# Design review of a nanobody against an Alphaproteobacteria toxin

The target was a toxin from Alphaproteobacteria: MIEIRFSNAAENDLAQIDTYSVSTFGNAVAADYMGGFTGAFRKLRDFPEAGRAMPALGRGIRYLSYRQHGIVYQFTGDDLLIVRIIHHAMDARRAVKQVKP

The starting nanobody (VHH), numbered sequentially along its chain, was: QVQLQESGGGLVQAGGSLRLSCTTSGFTSSVFGISWFRQAPGEEREFVGAISLSYGSTDYADSVKGRFTISRDNAKNTFYLQMNSLKTEDTAVYYCAKGLPGGRASDPEDGLYWGQGTQVTVSS

Structure prediction before any mutation:
């Protein structure tokens, strides 16, 4: 079974999305939106190559869209790491570099 | 590295109260909530309740609503399960878990990290 892990940056990204969603759309809409991330992470655990490859961002880097956001993750061997959660307009290259040394 | 450890289990008479703790480490933010599960001998793990990302909202199994309360102390990286009006059917090993973020982790298969469990025994 593939073990999914989350970088600190990705955890913070989810926190910011939750806060924004609650303040902008209220608890019910935010809970529905955030709940869809659970489904997306299950999909990646089951099908780690489901996202499109983005080798320009680094070895094993892939991108899976979810509504207004994208999940930037790394899959190498049996390691699945959620690197960042970004809004579609954000520069993924810059976001990934800020997580890794 | 994410680690969870339960404590506070023990023997209590029916009608009594007990407070369990789940100490967490390796979390960088308070957005990831904690789910509580329990397992009686020979049974599957049963969802008890959770505290989630959305303003720390809580959800409980029908069997414990009104009797159990989940809370957290972010300064100590600790989550609590306050159990009141305990019944003999509440006897079980209680686990805290961190699941896939975004929704409530009411399905044990969504659990990513589990504590070792703490025994609660309610005598009549």

All structures and binding effects described here were predicted by computation, and none was measured in an experiment.

## The binding loops and the flank of CDR3

T28S/Y55F/G102V gave a large predicted loss against the starting design. Binder T28 in CDR1 had hydrogen-bonded to target E11, Y55 in CDR2 had rested on target V22, and G102 in CDR3 had shared a backbone hydrogen bond with target G35. The candidate could not be placed reliably on the toxin, so there were no new contacts to explain the loss.

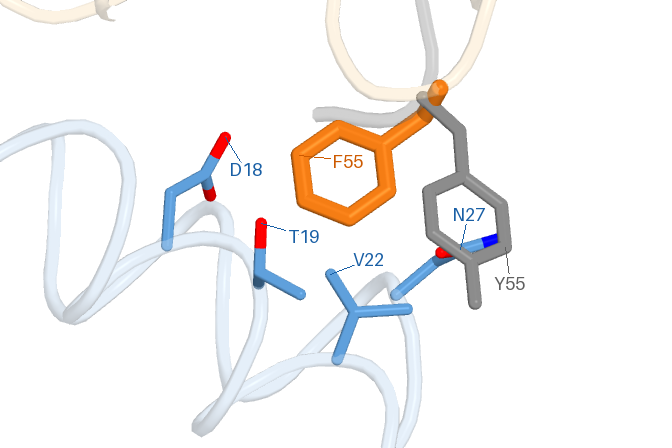
Binder Y55F is shown with the old side chain gray, the new one orange, and target D18, T19, V22 and N27 blue. Throughout, dashed lines are the polar contacts of just the one model drawn; only those that persist from model to model count as bonds in the text.

With Y113Q alone, the modelled interface improved. Neither side chain at this CDR3 position held a steady contact, but elsewhere binder L53 reached target D18, Y55 reached target N27, and R104 gained a backbone hydrogen bond to target R42. The benefit was presumably indirect. This candidate became the running best.

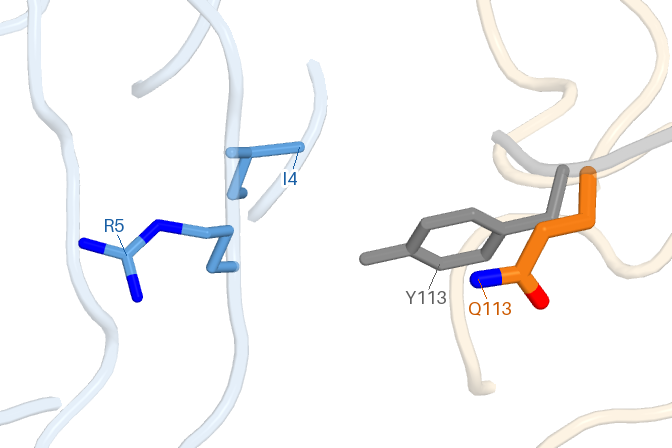
Binder Y113Q is shown with target I4 and R5.

S57G/E109Y was disfavored by the calculation and was dropped. Binder position 57 lost a marginal contact with target A31, while position 109 kept its backbone hydrogen bond to target R45 but left target M1. In CDR2, L53 separated from target D18, and Y55 exchanged target V22 for A31. Lost packing may have mattered, although neither replacement was tested alone.

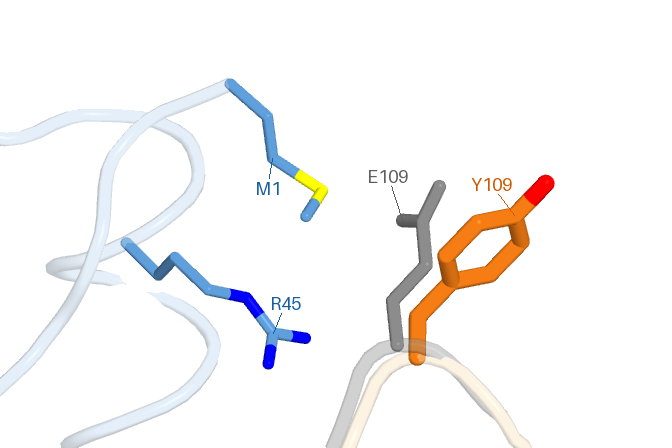
Binder E109Y is shown with target M1 and R45.

## Around target E11, D18 and T38

Predicted binding was stronger with F32Y/Y55R/G111I. Binder Y32 kept the ring's packing against target F6 and E11 and added a hydrogen bond to E11, as a tyrosine hydroxyl allows. R55 traded packing on target V22 and N27 for a salt bridge to target D18, while I111 only grazed target R45. Giving these acidic helix residues polar partners was a plausible source of the gain, and all three replacements were carried forward.

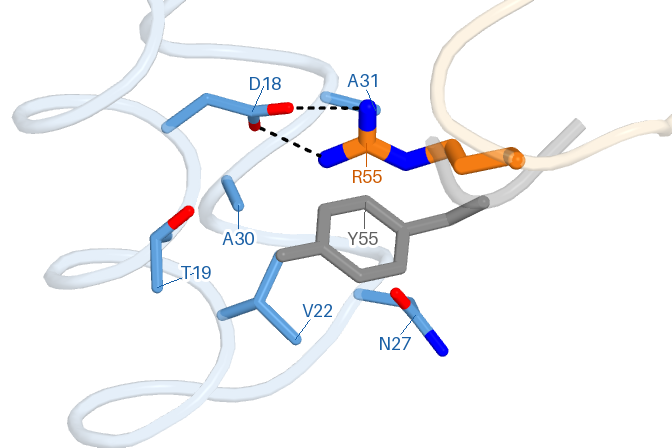
Binder Y55R is shown with target D18, V22, N27 and their neighbours.

V31I/S57T/G103S/Q113Y brought a further predicted gain and became the running best. The larger binder I31 retained target L14 and A15 and extended to target E11. S103 kept the backbone hydrogen bond to target T38 and now packed against it too. T57 had no steady partner, and the restored Y113 only brushed target E3, I4 and R5. Nearby contacts also rearranged, with binder R55 gaining a hydrogen bond to target N27, so no single replacement could be credited.

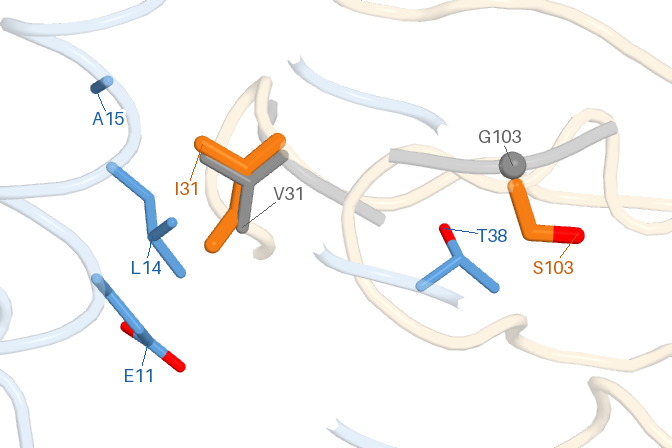
Binder V31I/G103S is shown with target E11, L14, A15 and T38.

Under Y32F/P101D, the modelled interface deteriorated sharply. Binder P101 had sat against target F6, L14 and F41 and made a backbone hydrogen bond to target T38. Aspartate kept none of this, probably because a carboxylate is costly to bury among hydrophobic side chains. F32 touched target F6 but lacked the hydrogen bond to target E11, and the nanobody shifted on the toxin. Neither replacement was kept.

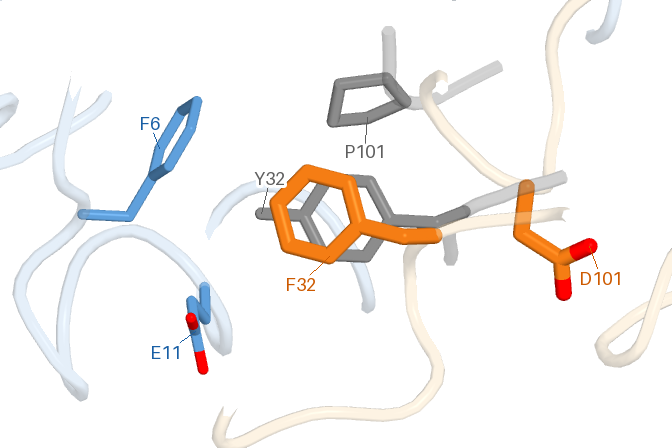
Binder Y32F/P101D is shown with target F6 and E11, the old binder laid onto the new pose.

The calculation favored G33A/Y113M, and both replacements entered the running best. Neither A33 nor M113 contacted the toxin steadily, so direct contacts did not explain the result. Elsewhere, binder D110 gained packing on target T38 and L112 on target I4, while D107 lost a salt bridge to target R42. A small adjustment of the loops was one possible cause.

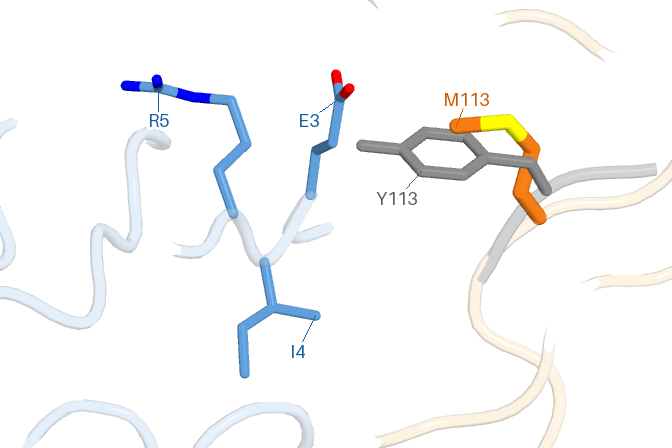
Binder Y113M is shown with target E3, I4 and R5.

## CDR1 and CDR3 along the target helices

I31H/G102Y/D110Y made predicted binding much weaker. Binder H31 held on to target E11 but lost the nonpolar contacts with target L14 and A15. Y102 packed on target D18 and M34 in place of the backbone hydrogen bond to target T38. Y110 lay against target T38 and R42, but had no charge to preserve the R42 salt bridge. The pose also moved, and the candidate was set aside.

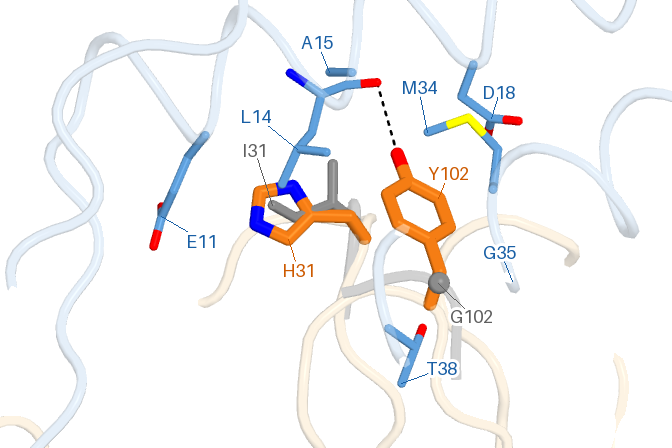
Binder I31H and G102Y are shown with target E11, L14, A15, D18, M34, G35 and T38.

S29R/Y32K/D110F was also expected to reduce affinity greatly. Binder S29 had been only loosely in touch with target E11, but the other replacements removed the tyrosine bonded to that glutamate and the aspartate paired with target R42. Those losses were plausible causes, though no dependable pose emerged to show what the new side chains did.

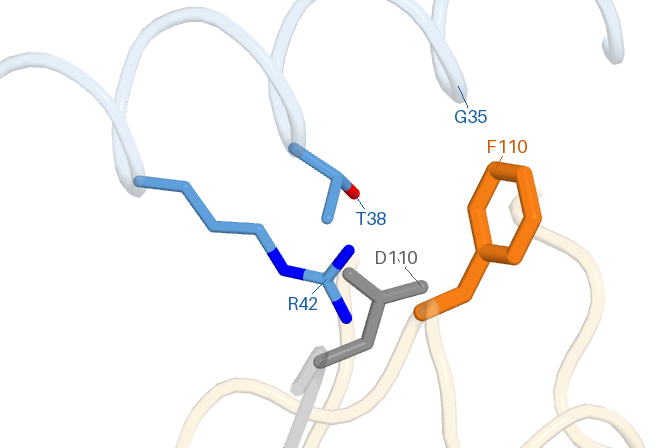
Binder D110F is shown with target G35, T38 and R42.

Y32G on its own produced a large predicted loss. Glycine offered neither the packing nor the hydrogen bond that binder Y32 had made with target E11, and the neighbouring I31 lost its contact with that residue too. This isolated position 32 as important, whether through the tyrosine's own contacts or through its support of the CDR1 shape.

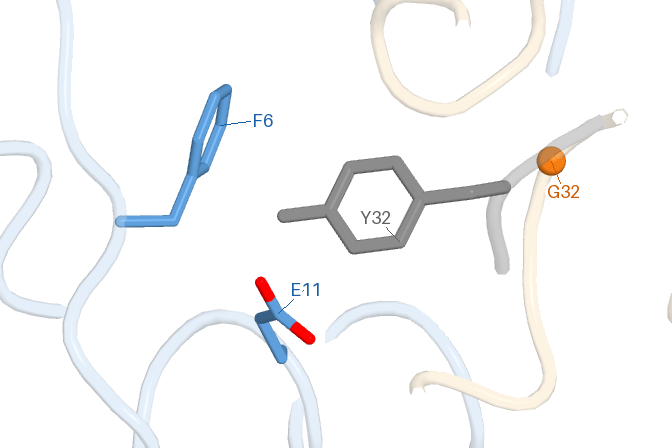
Binder Y32G is shown with target F6 and E11.

I31K/G102M/S103Y/L112V was strongly disfavored by the calculation. In the running best, binder I31 lay on target E11, L14 and A15, G102 and S103 made backbone hydrogen bonds to target T38, and L112 covered target I4 and F6. With all these sites altered together, the model found no trustworthy arrangement, and the cause remained unresolved.

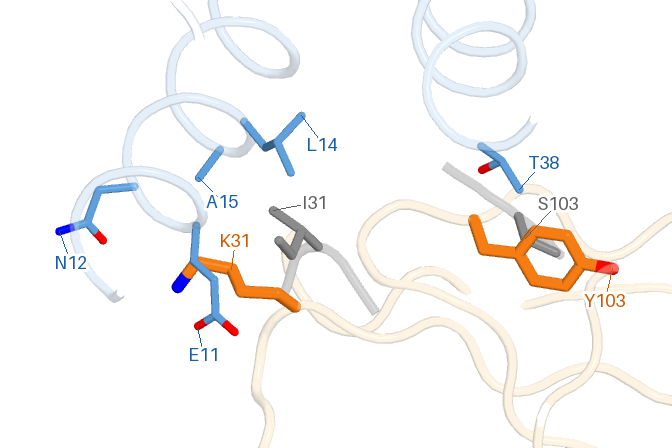
Binder I31K and S103Y are shown with target E11, N12, L14, A15 and T38.

Predicted binding was far weaker with T28I/I31K as well. Binder position 28 had no steady contact before or after. K31 still lay against target L14 and A15, but lost the packing on target E11 and formed no salt bridge with it. An unpaired charge beside a nonpolar patch may have been costly, although an effect of T28I could not be excluded.

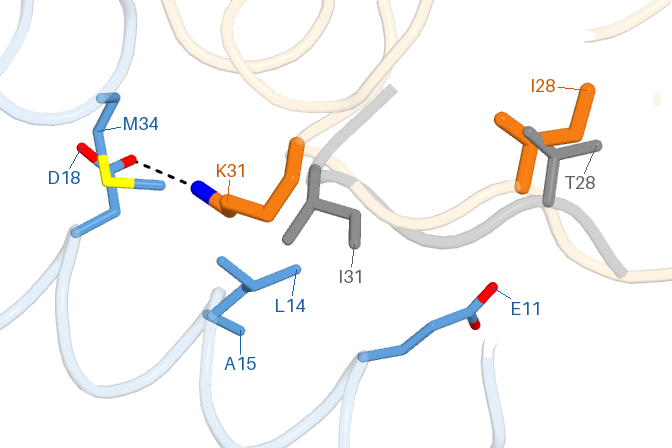
Binder T28I/I31K is shown with target E11, L14, A15, D18 and M34.

## CDR3 and the hydrophobic surface

The modelled interface deteriorated severely with P101D/G102W/R104H/D110Y. Binder D101 again lost all of the proline's contacts, and Y110 again gave up the salt bridge to target R42. H104, like the arginine before it, had no steady partner. W102 spread over target L14, D18 and M34 and hydrogen-bonded to D18, but this apparently could not offset the losses.

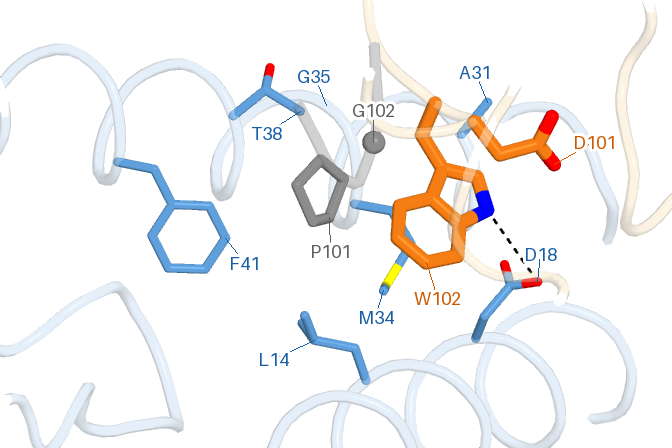
Binder P101D and G102W are shown with target L14, D18, M34, T38, F41 and their neighbours.

S29G/L100Y/G102A led to another large predicted loss. Binder L100 had fitted against target F6, T38, F41 and R42. Tyrosine reached target I4 and hydrogen-bonded to target R45 but left T38 and F41, suggesting that its ring did not fit where leucine had. A102 touched target M34, and both it and P101 lost their backbone hydrogen bonds to target T38. G29 gave up only a faint contact with target E11.

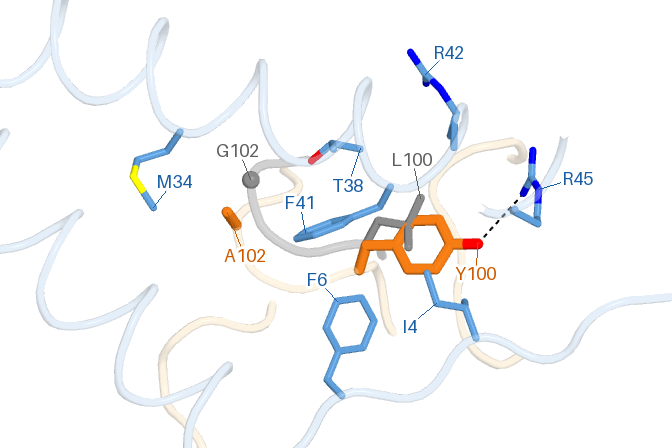
Binder L100Y and G102A are shown with target I4, F6, M34, T38, F41, R42 and R45.

G102F left predicted binding essentially unchanged and was not adopted. The ring gained packing on target L14, D18 and M34, while binder positions 102 and 103 lost their backbone hydrogen bonds to target T38, and S103 and D110 stopped packing against it. These effects seemed to cancel. Bulk at position 102 was therefore not enough to explain the earlier losses involving that site.

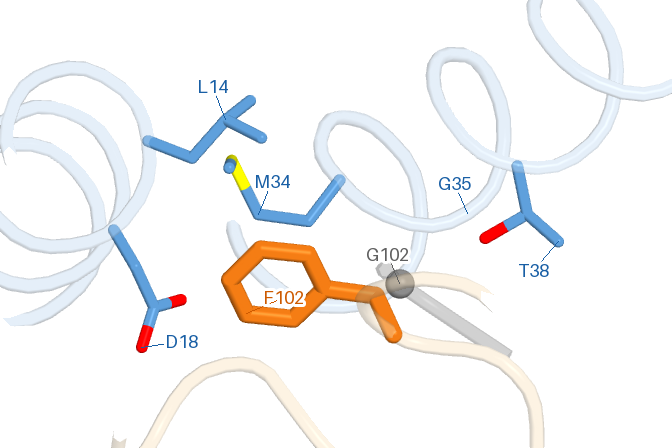
Binder G102F is shown with target L14, D18, M34, G35 and T38.

## The target helix from E11 to D18

S54R/R55G/L100I/D110N was expected to reduce affinity substantially. Binder R54 took over the salt bridge to target D18 that was lost at position 55. I100 kept target T38 and F41 and gained L14, but left target F6 and R42. The neutral N110 lost the salt bridge to target R42 and merely skimmed target G35 and T38. The pose shifted, so the effect of relocating the arginine could not be separated from the CDR3 changes.

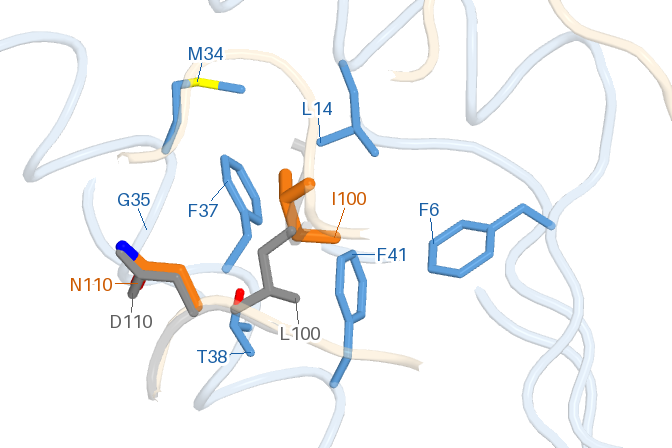
Binder L100I and D110N are shown with target F6, L14, G35, T38 and F41, the old binder laid onto the new pose.

The calculation heavily disfavored Y32E/R55Y/E109Y. Binder E32 placed a negative charge close to target E11, a likely source of repulsion, and I31 slid from target E11 and A15 toward D18 and M34. Y55 replaced the salt bridge to target D18 with a hydrogen bond and packed on target N27 and A31. Y109 added packing on target R42 and a hydrogen bond to target D46, evidently too little to compensate.

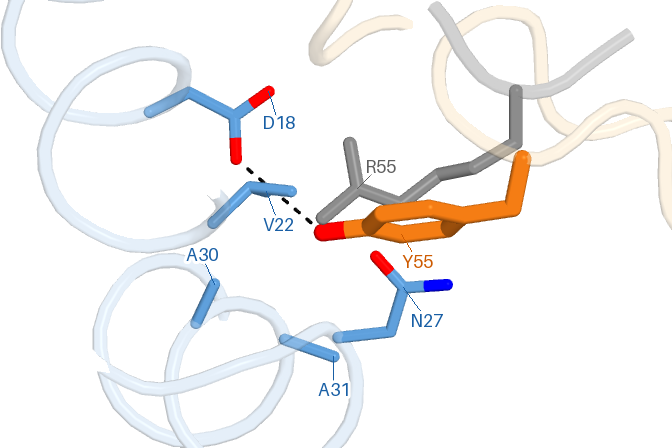
Binder R55Y is shown with target D18, V22, N27, A30 and A31.

I31V made no appreciable difference to the modelled binding, and I31 stayed. Binder V31 kept target L14 and A15 and lost only the packing on target E11. This suggested that the nonpolar contacts were the useful part of position 31, and that losing E11 packing did not by itself explain the T28I/I31K result.

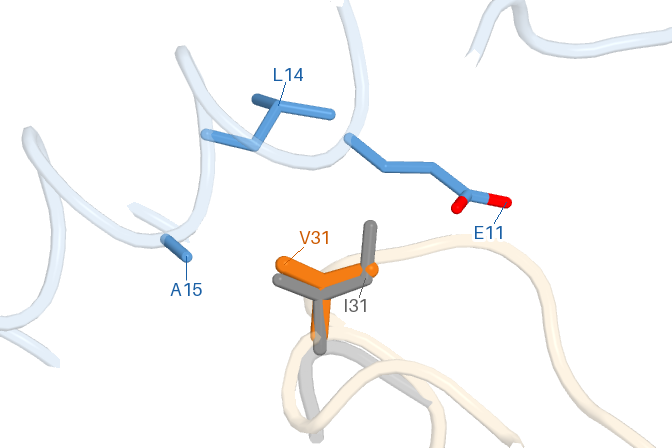
Binder I31V is shown with target E11, L14 and A15.

## The whole interface

The overall best design carried V31I/F32Y/G33A/Y55R/S57T/G103S/G111I/Y113M. Its interface was modelled with confidence, and its predicted binding was much stronger than that of the starting nanobody.

Its sequence was: QVQLQESGGGLVQAGGSLRLSCTTSGFTSSIYAISWFRQAPGEEREFVGAISLSRGTTDYADSVKGRFTISRDNAKNTFYLQMNSLKTEDTAVYYCAKGLPGSRASDPEDILMWGQGTQVTVSS

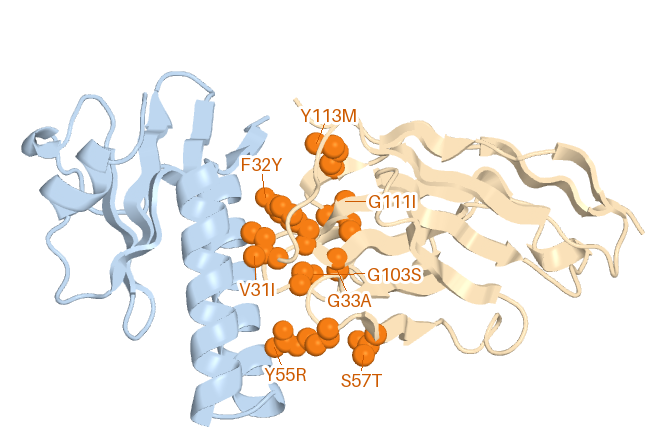
The final complex is shown with the target pale blue, the binder pale orange, and side chains that differ from the start as orange spheres.

The predictions favored a nonpolar CDR3 core, with binder L100, P101 and L112 covering target I4, F6, L14 and F41. Binder positions 101 to 103 made backbone hydrogen bonds to target T38, and positions 109 and 111 to target R45. Glycine or phenylalanine served about equally at binder position 102, as did isoleucine or valine at position 31.

Around that core, the favored designs gave the target's charges complementary partners: a hydrogen-bonding aromatic at binder position 32 for target E11, arginine at 55 for target D18, and aspartate at 110 for target R42. Of these, only Y32 was probed by a single replacement, and the calculation argued clearly against removing its side chain. On the less direct evidence of combined replacements, it also argued against a charge at binder positions 31, 32 or 101, a differently shaped side chain at 100, and the loss of the charge at 55 or 110.